This site on a Lysinibacillus ferric siderophore reductase C-terminal domain-containing protein poses a mixed chemical problem: its helices and loops present basic, acidic and hydrophobic side chains together. A nanobody has to cover nonpolar surface without leaving polar groups buried and unpaired.

Nothing here is measured, as every structure is predicted and every binding outcome is inferred from those models.

Target sequence: MNLEPYGVEKQPSPQGIPLHDLLNKDTLLPIIKQYANHLDTSSLAIAGSLFIKRYAVLVAASNLDYYGLQKERVDWWSTARLDVMSFTLQIEENPTSLFEDCWKTRIFAGHLTPMINVITKECKISSKILWENIAVRLHATLRKNEKSFALNELNENFNGLTCSETNWLGIEQNPFQTFLQRKEKWSEVPVRKTCCRYYQVNKKEEIPYCGNCPLR

Starting nanobody: EVQLVESGGGLVQPGGSLRLSCAASGFYFDDFAMSWVRQAPGKGLEWIGVIKQLGKTYYNPSLKSLVTISRDNSKNTLYLQMNSLRAEDTATYYCARSFMFTSARDLEGLKIWGQGTTVTVSS

Predicted complex (target, then binder):
């Protein structure tokens, strides 16, 4: 089990904020403000967007790879903590519990969806941008694993993420039907529909575009 | 695997210019601040500067007039432009990935490094 490429690190004594606590605005908003300072921006919208873009690697990409693609069942997720200073998840070194539930329900309806709702409200940013930030990371995870798994395994996970059923998401319409695109080959990277730094593009600042930016 | 590979080093005459590149792979490049560090022969590490995710740069005050750091996220590449080079700029130049929230000027927070590229300034 190597989750370090996703920023998920094994520790003898995991430190940081329990992930459930991040659903409370009084915990989450100070973290986003600290991230804004690190990014050298006064915009909470930019900071909220880029927070989700990075957090989606720690949560969505890591869970898709481990539980979706590898079909693993060891529950490292339930006791994970966010180390704010390194922006990594810290997990138990030797987790022994097995994960029996739908992993998508746990990380979306149970975590990312409520977090997006807090960020949308408190940072005044469109949920469409946040969902597409997650979709970009999900696509990158499938593309990265194109040669490690059979095409039907990749397609199974893609179809499960883009299906019309939304109970696992906790919202009425599945945004991944719009934002999680598939080209003819996984190596072809789709251009995203929204800019993850939307508020910065109308300013007279020289800011680098992201790798999937529709405005370049 | 996470990799940083520097290139563009070589011999340059005093007063000359050089652009170094750092190719990044194995991680989400645009999520990170990226730093340049150098080590002159027989000397310790010297921090050159950092470029943050949104493009803001910070430089070692003693080198600020000599260097410009830039990044191209579509190519996963970090650049160091050096001008008006002097013999004391002879060093091995490294790129490094910064921790997300750590100080931009903290060498101890730089855990992912390239192999380095050597610049020699000599007539």

Numbering is sequential along each chain, with no antibody scheme. Mutations are always in the binder and are made on the parent sequence, the best design so far.

### Trial 1: Serine and proline

K56->S with M100->P is predicted to be helpful, and both enter the parent sequence. In CDR2, serine adds a hydrogen bond to target D40, which lysine only lay against. In CDR3, proline gives up methionine's contacts with target Y35 and R54, keeps F87 and gains a backbone hydrogen bond to H38. The new bonds or a stiffer loop could contribute, but neither mutation is tested alone.

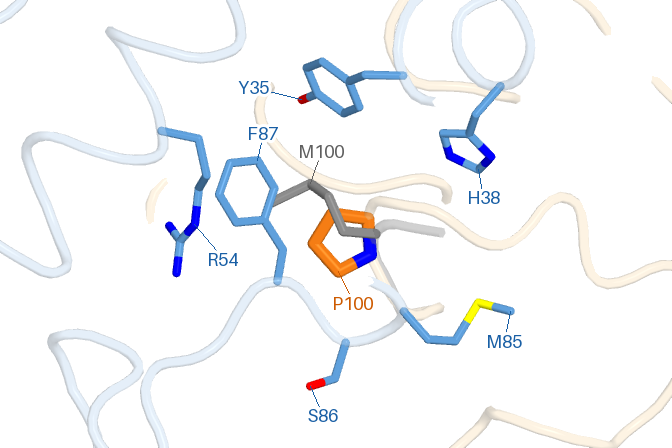
M100->P, with the old side chain gray, the new one orange and target residues including Y35, H38, R54 and F87 blue. The close-ups each come from a single predicted structure, whose polar contacts are dashed; the text counts only contacts that most of the models share.

### Trial 2: Moving an aromatic ring

Together, G55->M, P100->W and F101->I are predicted to be harmless but bring no gain, so the parent sequence stays. Isoleucine loses the phenylalanine's packing against target I31, Q34, Y35, V84, M85 and F87. Tryptophan takes over target Q34, Y35 and V84, which may compensate, while methionine reaches target P208.

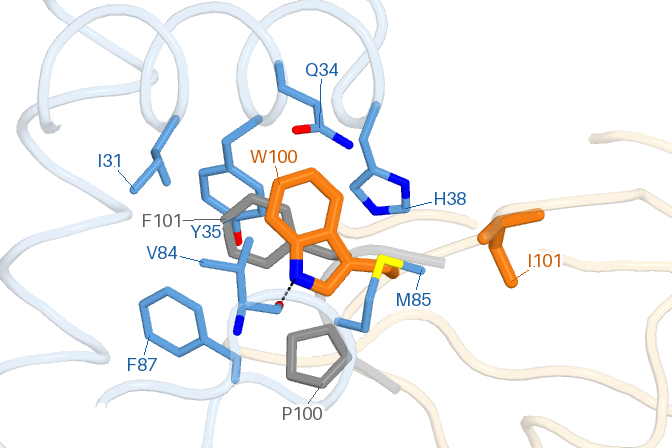
P100->W and F101->I beside target Q34, Y35, H38 and V84.

### Trial 3: Aliphatic replacements

The combination Y28->A, F99->L and P100->V is predicted to be harmful. The CDR1 tyrosine rests on target V57, R137 and A140, whereas alanine only grazes R137. Leucine loses target S86, although valine keeps proline's contacts and adds target Y35. The missing tyrosine ring is one plausible cost.

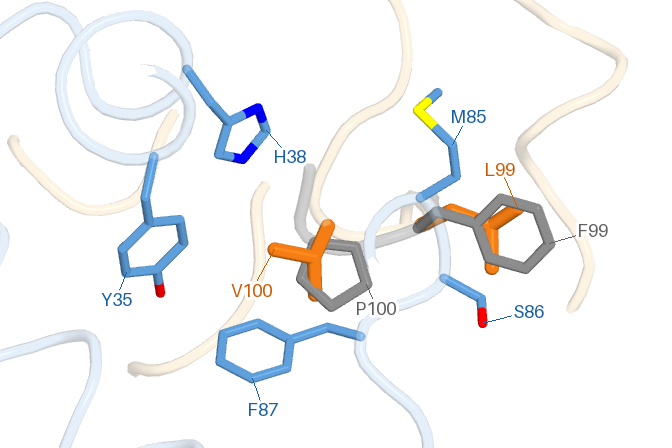
P100->V and F99->L near target Y35, H38, S86 and F87.

### Trial 4: Tryptophans and a methionine

F32->W, L54->M and Y58->W are predicted to be very harmful as a set. In the parent sequence, binder F32 lies against target R54, binder L54 meets target L39 and L50, and binder Y58 hydrogen-bonds to target D40. The mutant cannot be placed reliably, so its contacts offer no explanation.

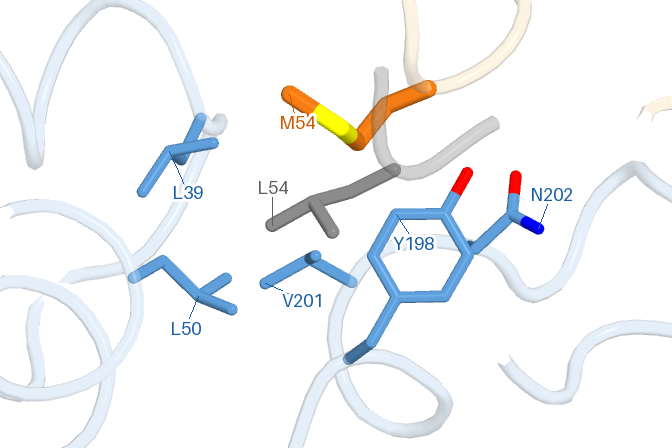
L54->M with target L39, L50 and Y198.

### Trial 5: Tyrosine and methionine

Pairing D31->Y with F101->M is predicted to be strongly harmful. Tyrosine touches target K53, R54 and V57 but cannot replace aspartate's salt bridges to target R54 and R137. Methionine retains most of the phenylalanine's neighbors, which makes the lost charge the likelier cause.

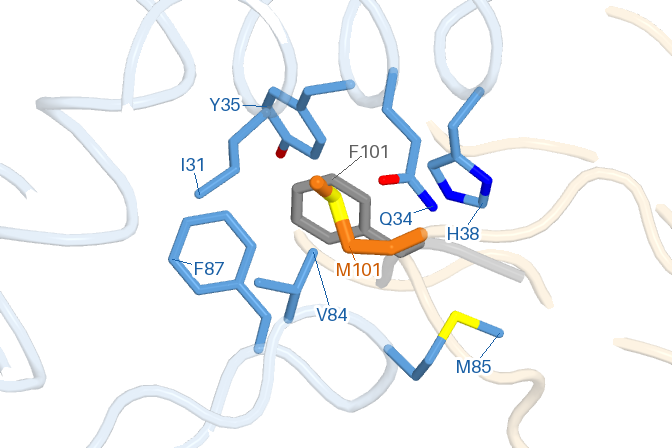
F101->M among target Q34, Y35, V84, M85 and F87.

### Trial 6: Longer polar side chains

D31->E, K52->R and L54->Q are jointly predicted to be very harmful. The original aspartate pairs with target R54 and R137, the lysine pairs with target D40, and the leucine sits against target L39 and L50. Both charges are conserved, but the new binding geometry is too uncertain to show what goes missing.

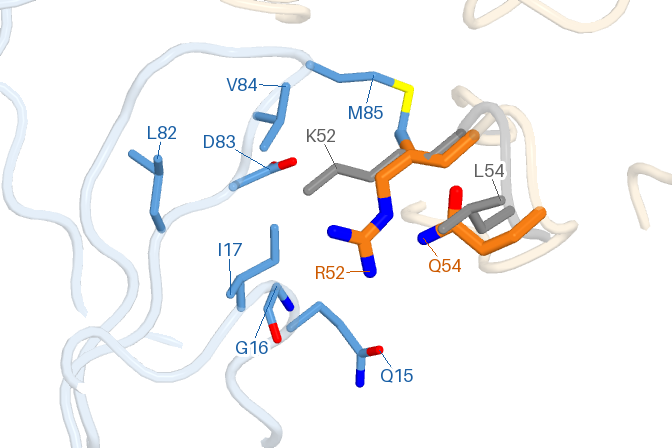
L54->Q and K52->R, with the old binder laid onto the new pose, near target Q15, I17, D83 and M85.

### Trial 7: Tryptophan and valines

Introducing Y28->W, Y58->V and P100->V is predicted to be markedly harmful. Tryptophan keeps the tyrosine's partners, and binder V100 keeps those of proline. Binder V58, however, has no steady contact, so the lost hydrogen bond to target D40 is a reasonable suspect. Giving up proline's rigidity may also matter.

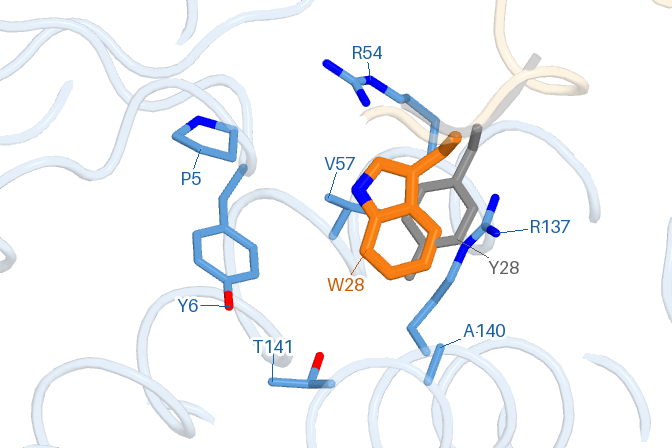
Y28->W beside target V57, R137 and A140.

### Trial 8: Replacing two phenylalanines

F32->W plus F101->S is predicted to be severely harmful. Serine hydrogen-bonds to the backbone of target M85 but supplies none of the ring's broad packing. Tryptophan hardly reaches target R54, and binder D31 loses its salt bridge to that arginine. Both hydrophobic burial and charge pairing appear to suffer.

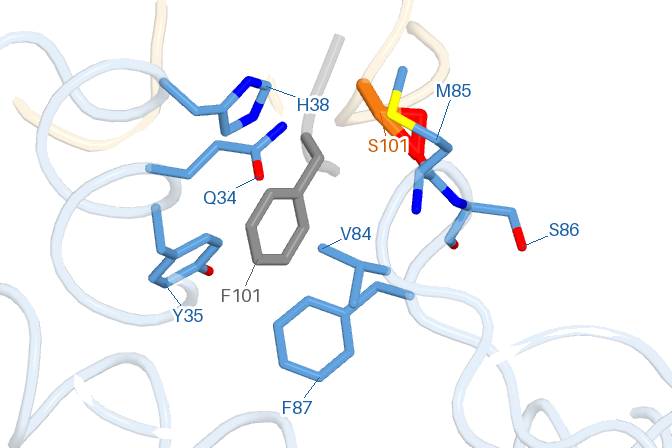
F101->S facing target Y35, V84, M85 and F87.

### Trial 9: Nonpolar substitutions

As a group, D31->M, F32->L and L54->I are predicted to be very harmful. They remove the acid and the ring that engage target R54, and reshape the side chain beside target L39 and L50. Methionine cannot form salt bridges, but without a trustworthy model of the complex the cause remains open.

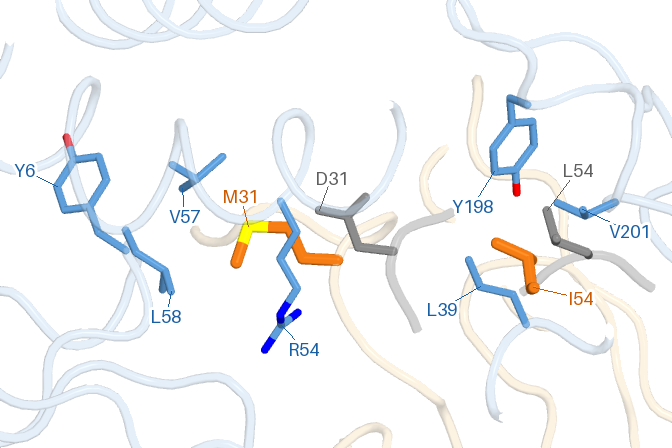
L54->I and D31->M with target L39, R54, V57 and Y198.

### Trial 10: Small residues

Combining D31->G, G55->S and P100->T is predicted to be strongly harmful. Glycine forfeits the salt bridges to target R54 and R137, though binder D30 picks up the latter. Threonine touches target Y35 and F87 but lacks proline's backbone bond to H38, and serine only brushes target P208. The result fits a need for aspartate at binder position 31.

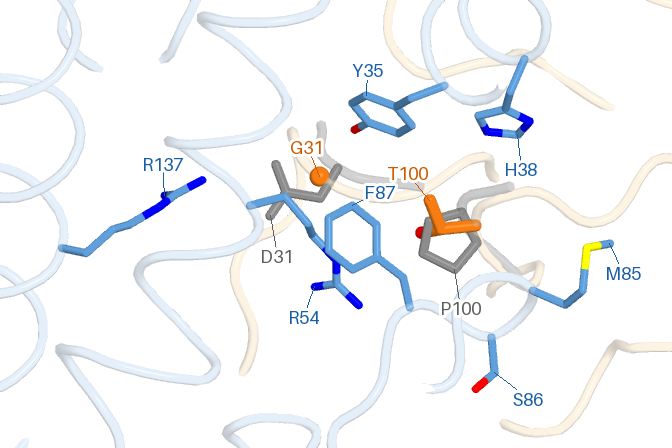
P100->T and D31->G near target H38, R54, F87 and R137.

### Trial 11: Glycine and isoleucine

Y28->G with L54->I is predicted to be very harmful. Glycine has no side chain to lay against target V57, R137 and A140, and isoleucine branches closer to the backbone than the leucine that meets target L39 and L50. Either could matter, but no dependable placement emerges to show how.

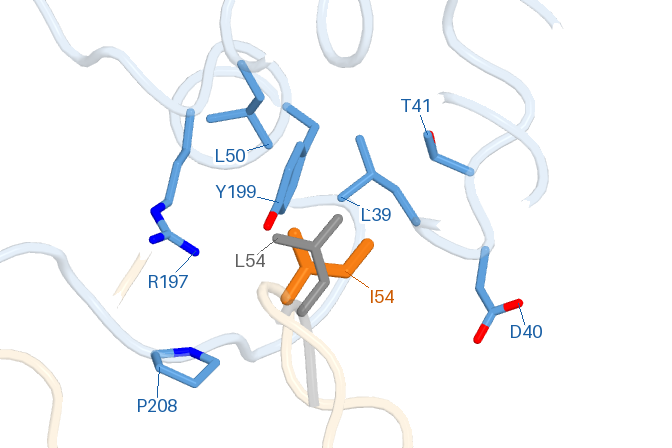
L54->I beside target L39, T41, L50 and R197.

### Trial 12: Glutamate and branched side chains

The set D30->E, F101->I and D106->L is predicted to be harmful. Glutamate turns aspartate's marginal contacts into salt bridges with target K53 and R137, while binder position 106 stays off the interface. Isoleucine keeps only target M85 from the phenylalanine's partners. That loss may outweigh the new bridges, with no neighboring tryptophan to fill in as in trial 2.

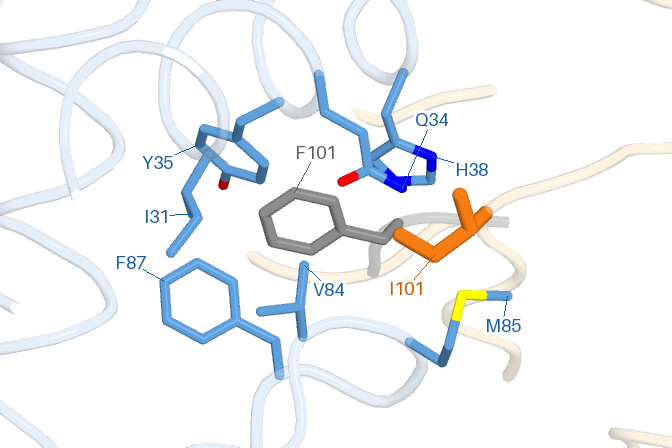
F101->I among target I31, Y35, M85 and F87.

### Trial 13: Along CDR3

S98->V, F99->I and T102->S are predicted to be helpful together, and all join the parent sequence. Valine and isoleucine touch the target only lightly, around H38. Binder S102 gains a backbone hydrogen bond to target H38 as binder P100 loses its own, and framework R71 meets target P208. The loop may sit better, though these contacts do not clearly explain the gain.

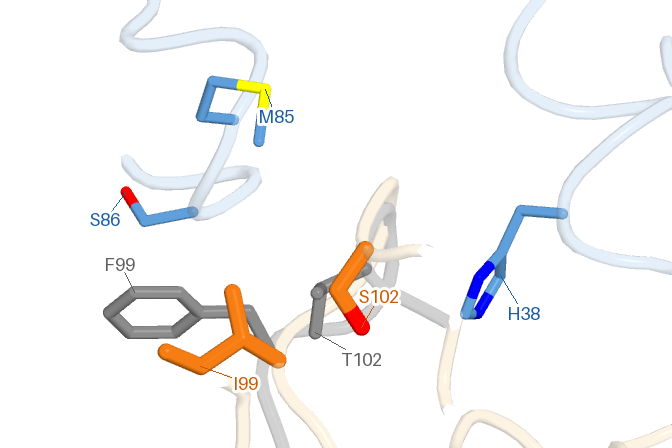
F99->I and T102->S beside target H38, M85 and S86.

### Trial 14: Removing two charges

Making D30->S and K111->I is predicted to be harmful. In this parent sequence, the aspartate forms a salt bridge with target K53 and hydrogen bonds with target Y198 and G211; serine merely skims target C210. The lysine had only a glancing contact with target E9, so losing the acid probably matters more.

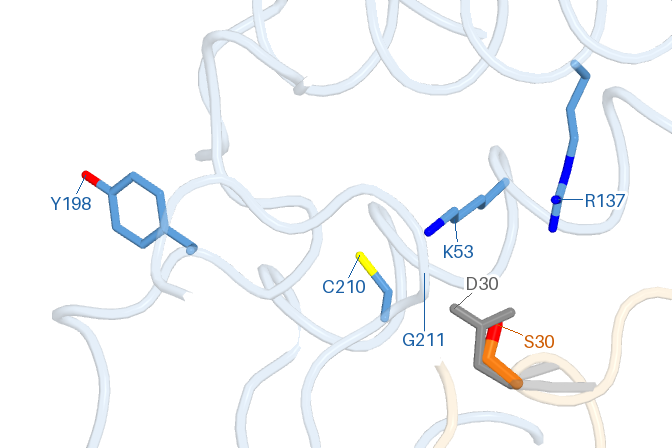
D30->S with target K53, Y198, C210 and G211.

### Trial 15: A longer acid and CDR3 hydrophobes

D30->E, S103->L and L107->I are predicted to be helpful and are carried forward. Glutamate keeps aspartate's bridge to target K53 and adds one to R137. Leucine lies against target N37 and H38, where serine had no steady contact, while binder position 107 remains unengaged. These gains may outweigh the loss of binder K52's salt bridge to target D40.

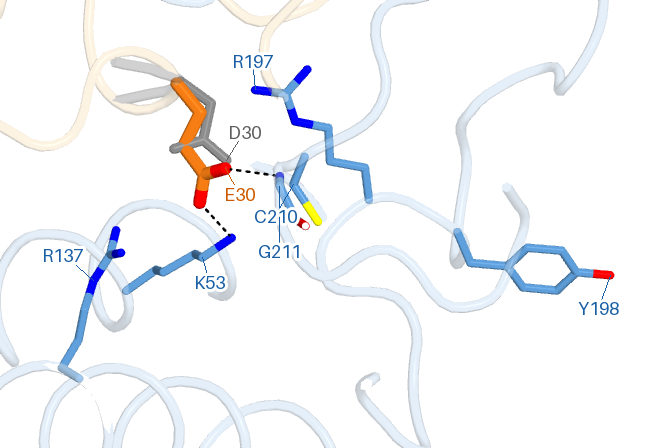
D30->E near target K53, R137, C210 and G211.

### What the predictions favor

The best design comes from trial 15 and is predicted to be far better than the start. It carries D30->E, K56->S, S98->V, F99->I, M100->P, T102->S, S103->L and L107->I.

Final sequence: EVQLVESGGGLVQPGGSLRLSCAASGFYFEDFAMSWVRQAPGKGLEWIGVIKQLGSTYYNPSLKSLVTISRDNSKNTLYLQMNSLRAEDTATYYCARVIPFSLARDIEGLKIWGQGTTVTVSS

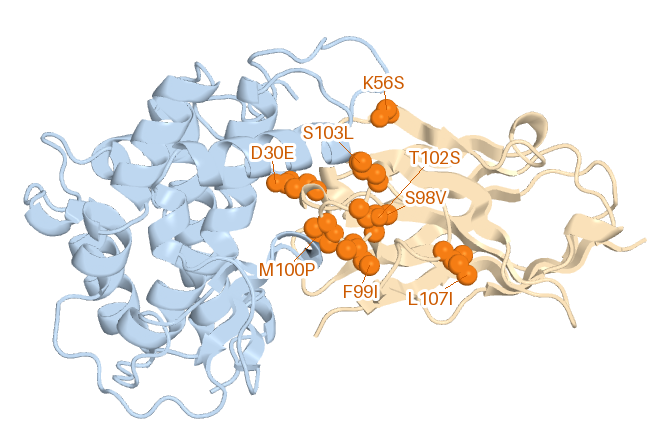
The whole final complex, with the target pale blue, the binder pale orange and side chains that differ from the start as orange spheres.

Because mutations always come in groups, preferences at single positions are inferences. In CDR1, the predictions favor acids, E30 and D31, facing target K53, R54 and R137, flanked by the binder's aromatic Y28 and F32. In CDR2, they favor L54 against a nonpolar patch around target L50, with the hydroxyls of binder S56 and Y58 bonding to target D40.

In CDR3, they favor compact P100 beside F101, whose ring covers the patch around target Y35, V84 and F87. A backbone hydrogen bond to target H38 and binder L103 alongside it complete that region.

The models argue against neutralizing either CDR1 acid, stripping the ring from binder Y28, or shrinking binder F101 without an aromatic neighbor to take its place. Binder F32, L54 and Y58 also deserve caution: every trial that alters one, even conservatively, is predicted to be very harmful.